The target is a pyridoxamine 5'-phosphate oxidase N-terminal domain-containing protein from Hyphomicrobiales.

Target sequence: MGRQFTGIEPEHRAFIERQKIFFVASAPPKGRINVSPKGLSSFRVLGESDVAYLDCTGSGSETRAHLSASEDKRLTIMFCAFDGPPMILRLYGEGRSLMRGTPEYSDLVSEFEDIAGVRQIVRLSVDLVQTSCGMGVPLFDYKQERGSLIRYWTAQGVSNLRKYWGLKNMKSIDGLPTGFVPDSMAPPV

Starting nanobody, numbered sequentially along the chain: QVQLVESGGGLVQAGGSLRLSCAASESISSFHSIGWFRQAPGPEREFVATIQLRSGTTYYRNSVKGRFTISRDNAKNTVYLQMNNMKPEDTAVYYCAAALKPAVDRPEKYDYWGQGTQVTVSS

Predicted complex (target, then binder):
């Protein structure tokens, strides 16, 4: 049995802030649905209806492509308990991609640790919070952060990061443009 | 020393409107965020609205969305809270607060606070 809320309540916020991983879903008007795992302590609750996460560079770039292709900007973020009392929590709403060099990006980036390989901040304006029981989710023990992504981009440097964006992050798997502009996305040298 | 001075409080009938002002002693562009909080009788200080001054991005408590608007006037070093369709539950002391780092709804993130202005909504 699930419950629905118009905003993030204090107990939801506490639950979210304990999680080590979350899942981001997006869809284009037509094409494949995306689901991406995210971690690295990258999530922030900004208010009852506002959250953001720091998007580190990987081979997938579906979220930005879907947000660029869609009028409704649909984005869903899911958390679930892998320890303690079971719960699944979903945040539904409209997503926005914030790029380095914009005032909106600059306003939020200090909420996050400085890590190598950042390509955007994604903000979600939440219009629905849903909880469900989560009794089917197994228990895990948290071990540690993996760390390898940060080490990789630290070692590669900004020039190689920019090249990687141009080679791997320009289109979704369905061929939809992401709208990334590698030359404008990198931190200044 | 940074000083924030609220004004515009008072008595208003339910359904009415009121505009609060928060005047800063220095340029508001030196802050990342300016927000409004309120305190009714009781221990809790409740988030109302915040504006991030570089981007103009605004955040609202859900119960005031559509009724309240936060805005700024950089030339006057002032942030405003326009409160429309006011309800008795909006009765509180309203505080202006400023943050040097990005802040939204957590009062502990705000570095400077005004003295407050009373807003009373009669039924």

All complex structures here are computed, and every effect on binding is judged from those models rather than measured.

The first round puts lysine in place of the binder's Tyr59 and serine in place of its Arg106. The variant is likely to bind far less avidly than the starting design. Originally, Tyr59 in CDR2 rests against target Leu46, Asp50 and Arg123, while Arg106 in CDR3 forms a salt bridge with target Glu17, despite lying near the like-charged Arg13. The variant has no reliable docked position. Losing the aromatic ring or the salt bridge could be responsible, and the two cannot be separated.

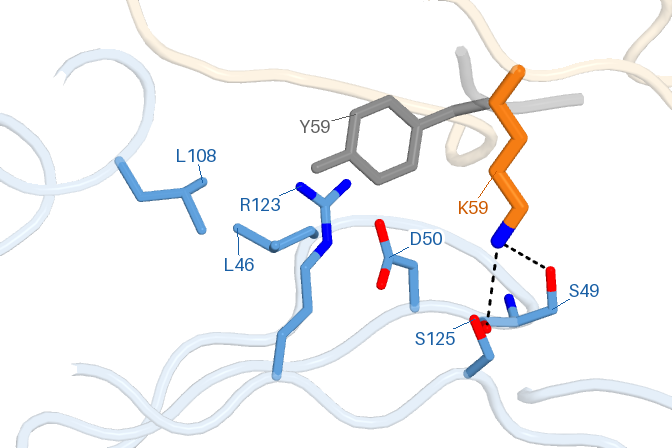
Lysine in place of Tyr59 near target Leu46, Asp50 and Arg123, with the old side chain gray, the new one orange and target residues blue. Each close-up shows one of several predicted models, with close polar atoms joined by dashes; a bond that most other predictions lack is treated as absent in the text.

Round 2 tests histidine in place of Pro102 in CDR3, and predicted binding is far superior to that of the starting design. Proline lies against Asp107 and Ser110 on a target helix. Histidine keeps the Asp107 contact, gives up Ser110, reaches Leu108 and Glu111, and hydrogen bonds to Glu111. Unlike proline, its ring can donate a hydrogen bond, which plausibly suits this acidic helix. This variant becomes the running best.

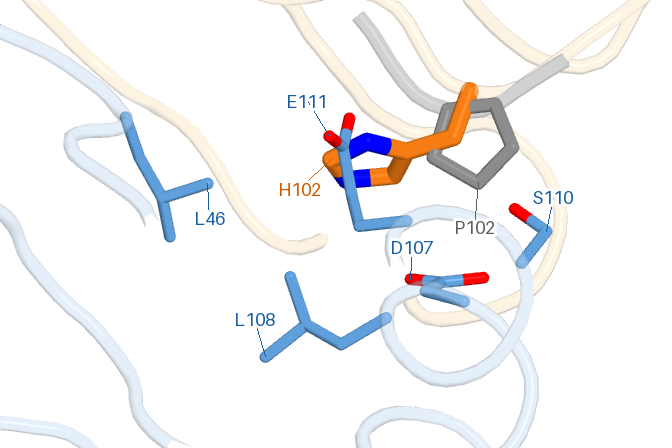
Histidine in place of Pro102, with target Asp107, Leu108, Ser110 and Glu111.

Round 3 makes two mutations in CDR2: tryptophan in place of Gln52 and methionine in place of Leu53. The modelled outcome for binding is a large decline. Gln52 only grazes target Asp107, whereas tryptophan packs against both Asp107 and Leu108. Neither residue at position 53 holds a steady contact. Binder His32 and Arg54 gain polar interactions with Asp107, and Arg54 meets target Ser106, but His102 loses its packing on Asp107. The added contacts evidently do not guarantee a better interface, and the pair is dropped.

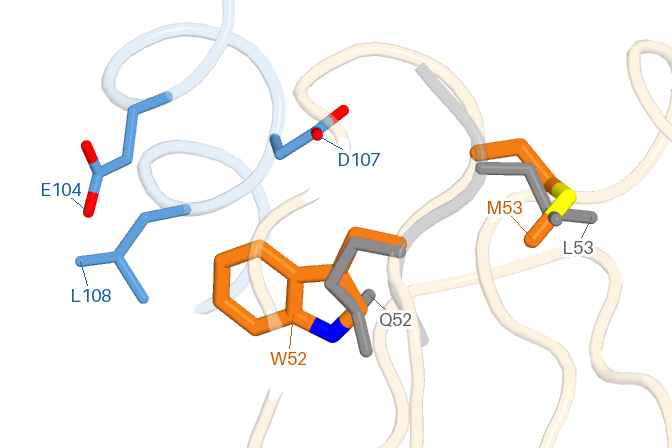
Tryptophan in place of Gln52 and methionine in place of Leu53, with target Glu104, Asp107 and Leu108.

With threonine in place of Ser55 in CDR2, the round 4 variant is expected to bind far less avidly than the running best. Serine touches target Pro103 and hydrogen bonds to Asp107. Threonine keeps both interactions and adds packing against Asp107, so the contacts do not explain the loss. Its extra methyl group may be awkward so close to the helix. Serine stays.

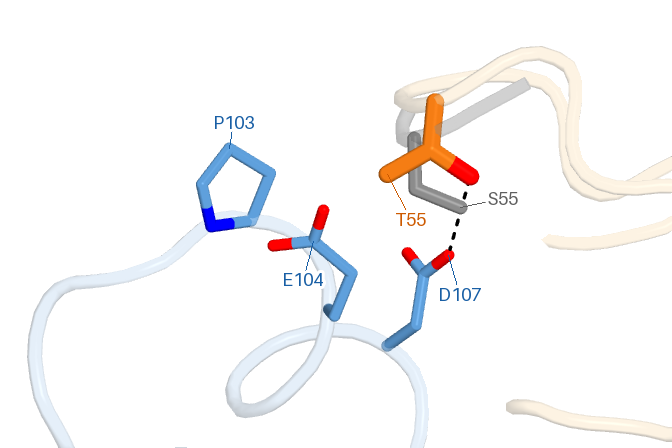
Threonine in place of Ser55, with target Pro103, Glu104 and Asp107.

Round 5 sets tryptophan in place of Gln52, alone, against the running best, and its computed binding is far inferior. The indole again covers target Asp107 and Leu108. The backbone of binder Ser55 gains a hydrogen bond to Asp107, while His102 again slips off that residue. Tryptophan is therefore enough to cause a predicted loss in this background, perhaps because its bulk fits poorly among the existing side chains.

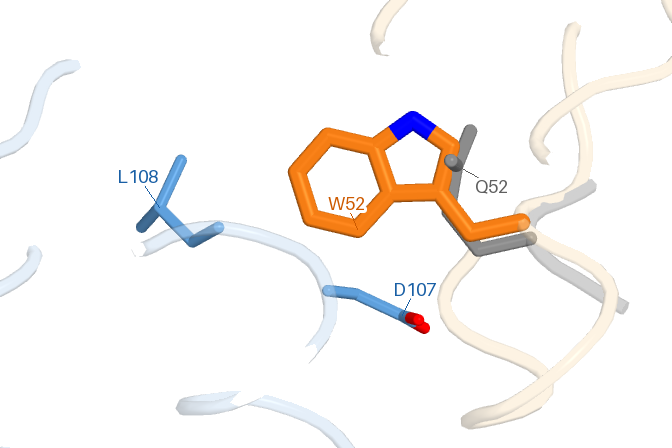
Tryptophan in place of Gln52, with target Asp107 and Leu108.

Round 6 takes the other mutation separately: methionine in place of Leu53. The predicted outcome for binding is essentially no change. Neither hydrophobic side chain engages the target steadily, which probably explains the tolerance, although neighboring Arg54 now touches target Ser106. The running best is unchanged.

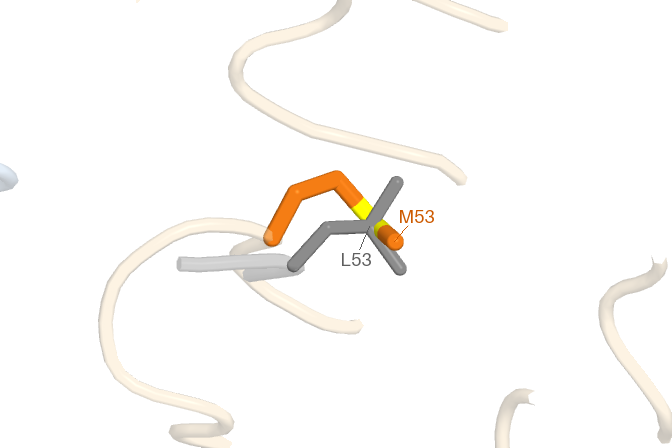
Methionine in place of Leu53, with no target residue close enough to be drawn.

Round 7 combines leucine in place of His32, aspartate in place of Ser55 and threonine in place of Asp105. The variant is likely to bind far less avidly than the running best. Beforehand, His32 in CDR1 and Ser55 both contact target Asp107, and Asp105 in CDR3 forms a salt bridge with target Arg13. The variant cannot be placed with confidence. Aspartate at 55 would bring a negative charge up to Asp107, and threonine cannot replace the salt bridge, but neither effect is isolated.

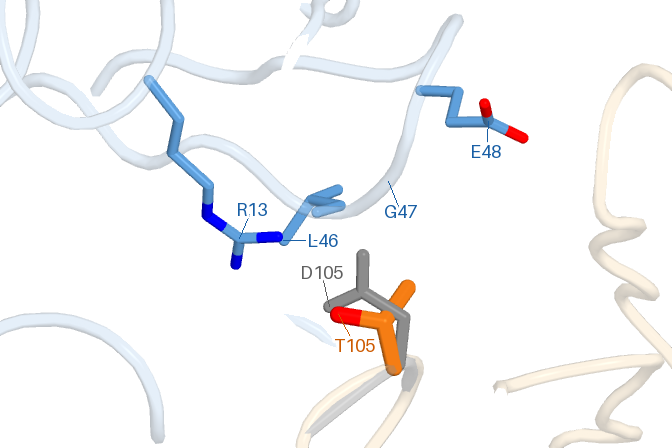
Threonine in place of Asp105, laid onto the earlier design's pose, with target Arg13, Leu46, Gly47 and Glu48.

Round 8 introduces glutamate in place of Tyr59, lysine in place of His102 and asparagine in place of Arg106. Modelled binding is far inferior to that of the running best, and no dependable complex emerges. Glutamate would put an acid beside target Leu46 and Asp50, lysine lacks the ring that lies along the helix, and asparagine gives up the charge pairing with Glu17. Any of these could contribute.

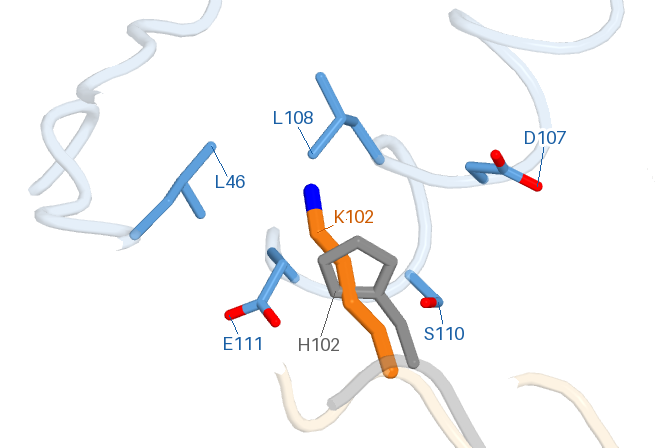
Lysine in place of His102, laid onto the earlier design's pose, with target Asp107, Leu108 and Glu111.

Round 9 alters CDR3 only: lysine in place of His102, tyrosine in place of Asp105 and glutamate in place of Arg106. The computed outcome for binding is a large decline, again without a trustworthy pose. The mutations remove the histidine and the side chains that pair with target Arg13 and Glu17. Glutamate at 106 might suit Arg13, but would be expected to repel Glu17. None is kept.

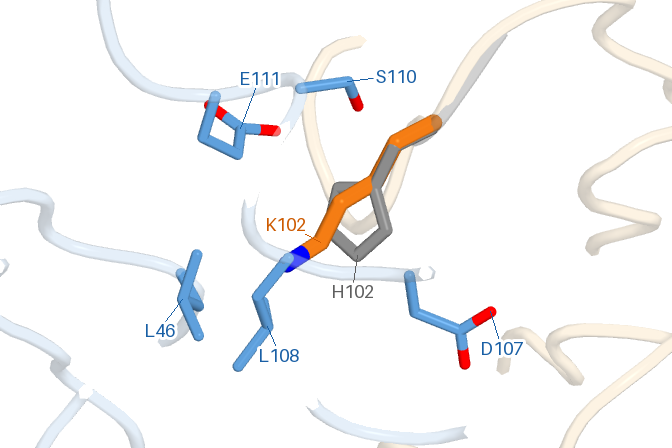
Lysine in place of His102, laid onto the earlier design's pose, with target Leu46, Asp107, Leu108 and Glu111.

In round 10, the variant with leucine in place of Tyr59 is predicted to bind far less avidly than the running best. Tyrosine spans target Leu46, Asp50 and Arg123, and with the smaller leucine the docking becomes uncertain. In this background, the large ring seems to supply coverage that leucine alone cannot.

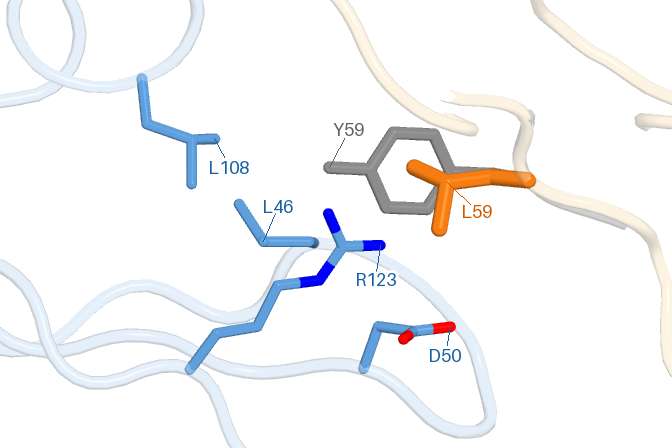
Leucine in place of Tyr59, with target Leu46, Asp50, Leu108 and Arg123.

Round 11 pairs tryptophan in place of Gln52 with leucine in place of Tyr59, and predicted binding is superior to that of the running best. Leucine keeps target Leu46 and Asp50 but lets go of Arg123. Tryptophan now reaches Leu46 and Glu104 as well as Asp107 and Leu108. Binder His32 gains a hydrogen bond to Ser110, while Arg54 touches Ser106 and bonds to Asp107 through its backbone. Binder Lys109 loses its salt bridge with Glu111, and His102 leaves Asp107 and Leu108, so its retreat from Asp107 need not be harmful.

Each mutation alone is strongly unfavorable in the models. A reasonable inference is that the smaller leucine makes room for the indole, which in turn restores the lost aromatic bulk near Leu46. Both are carried forward in the new running best.

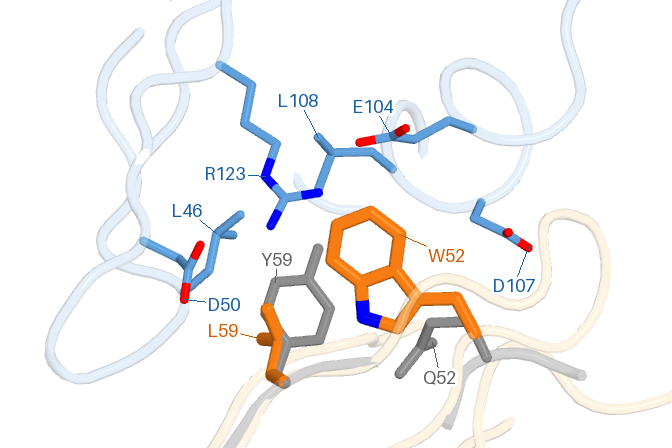
Tryptophan in place of Gln52 and leucine in place of Tyr59, with target Leu46, Asp50, Glu104, Asp107 and Leu108.

Round 12 makes three mutations: tyrosine in place of Ser55, tyrosine in place of Leu59 and leucine in place of Asp105. The expected outcome for binding is a large decline, with no settled binding mode. In the running best, Ser55 sits against target Pro103 and Glu104 and bonds to Asp107 through both side chain and backbone, so tyrosine may be too large there. Asp105 pairs with Arg13, touches Gly47 and shares a backbone hydrogen bond with Leu46, and leucine would forfeit the charge pairing. Tyrosine at 59 also recreates the unfavorable combination with Trp52.

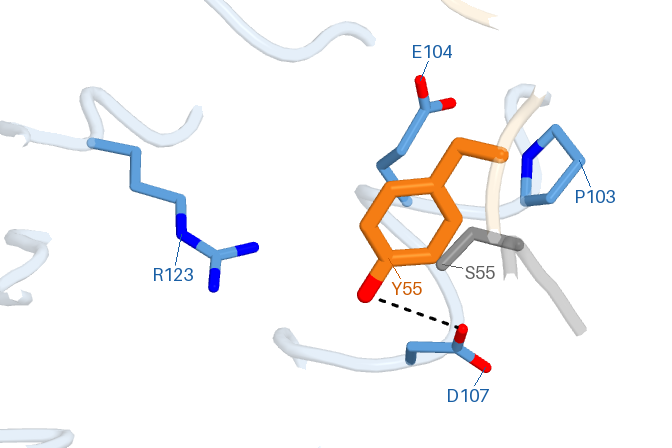
Tyrosine in place of Ser55, with target Pro103, Glu104, Asp107 and Arg123.

The round 13 variant, with asparagine in place of Leu53 and arginine in place of Ser55, is likely to bind far less avidly than the running best. Leu53 only brushes target Asp107, while Ser55 is closely engaged with it. The variant finds no convincing pose. Although arginine complements the nearby acids in charge, it may not fit the space that serine occupies. A contribution from asparagine cannot be excluded.

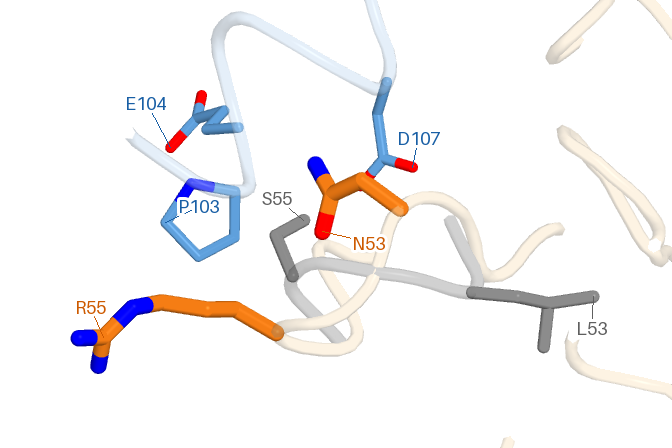
Asparagine in place of Leu53 and arginine in place of Ser55, laid onto the earlier design's pose, with target Pro103, Glu104 and Asp107.

Round 14 brings in arginine in place of His32, alanine in place of Ser33 and methionine in place of Leu53. Computed binding is superior to that of the running best. Arginine repeats histidine's packing on target Asp107 and hydrogen bond to Ser110. Position 33 still has no steady contact, position 53 still skims Asp107, and binder Arg54 newly touches Pro103. These small differences do not clearly explain the gain. A positive charge beside the acidic helix may help, but no mutation can be credited individually. All three enter the running best.

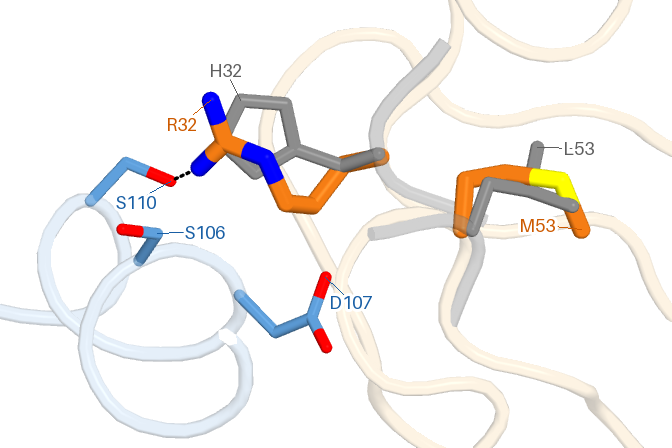
Arginine in place of His32 and methionine in place of Leu53, with target Ser106, Asp107 and Ser110.

Round 15 tries proline in place of Thr57 and tyrosine in place of His102. The predicted outcome for binding is a large decline, and the binder's placement is unreliable. Thr57 in CDR2 makes only glancing contact with target Glu104 and Arg123, but proline could distort the backbone there. Tyrosine may be too long to reproduce histidine's packing and hydrogen bond with Glu111. The pair is not kept.

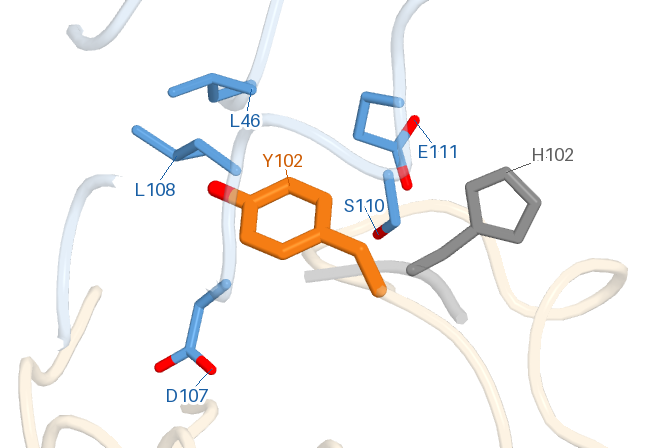
Tyrosine in place of His102, with target Asp107, Leu108, Ser110 and Glu111.

The best design overall comes from round 14 and differs from the start by Arg32, Ala33, Trp52, Met53, Leu59 and His102. Its interface is modelled with confidence, and it is predicted to bind far better than the starting nanobody.

Final sequence: QVQLVESGGGLVQAGGSLRLSCAASESISSFRAIGWFRQAPGPEREFVATIWMRSGTTLYRNSVKGRFTISRDNAKNTVYLQMNNMKPEDTAVYYCAAALKHAVDRPEKYDYWGQGTQVTVSS

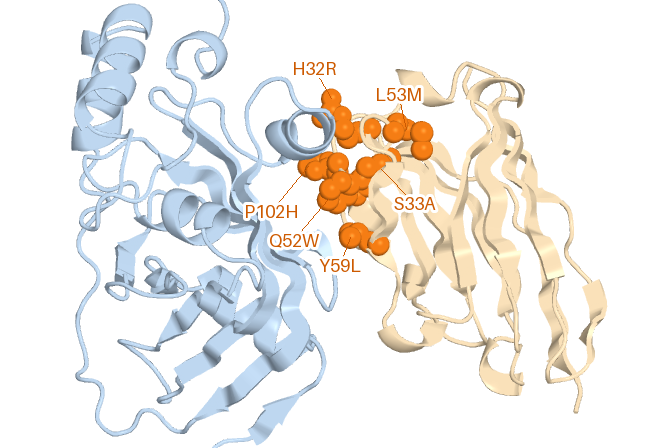
The final complex, with the target pale blue, the binder pale orange and the side chains that differ from the start as orange spheres.

The predictions favor a binder that lines the acidic target helix from Pro103 to Glu111 with hydrogen bond donors and covers Leu46 and Leu108 with hydrophobic side chains. On the binder, this means histidine at 102 facing Glu111, a small serine at 55 facing Asp107, and arginine or histidine at 32 facing Ser110. Arg54 adds packing along the same helix. Tryptophan at 52 and leucine at 59 are favored only as a pair.

Binder Asp105 and Arg106 supply opposite charges for target Arg13 and Glu17 and appear worth keeping, although neither is mutated alone. Binder Val104 against Leu46, and framework Asn62 against Glu48 and Ser49, persist but are untested. The models argue against enlarging residue 55, even to threonine, and against making either the 52 or the 59 mutation without its partner. With less certainty, they also disfavor lysine or tyrosine at 102, a charge at 59, and removing the CDR3 salt bridges to Arg13 and Glu17.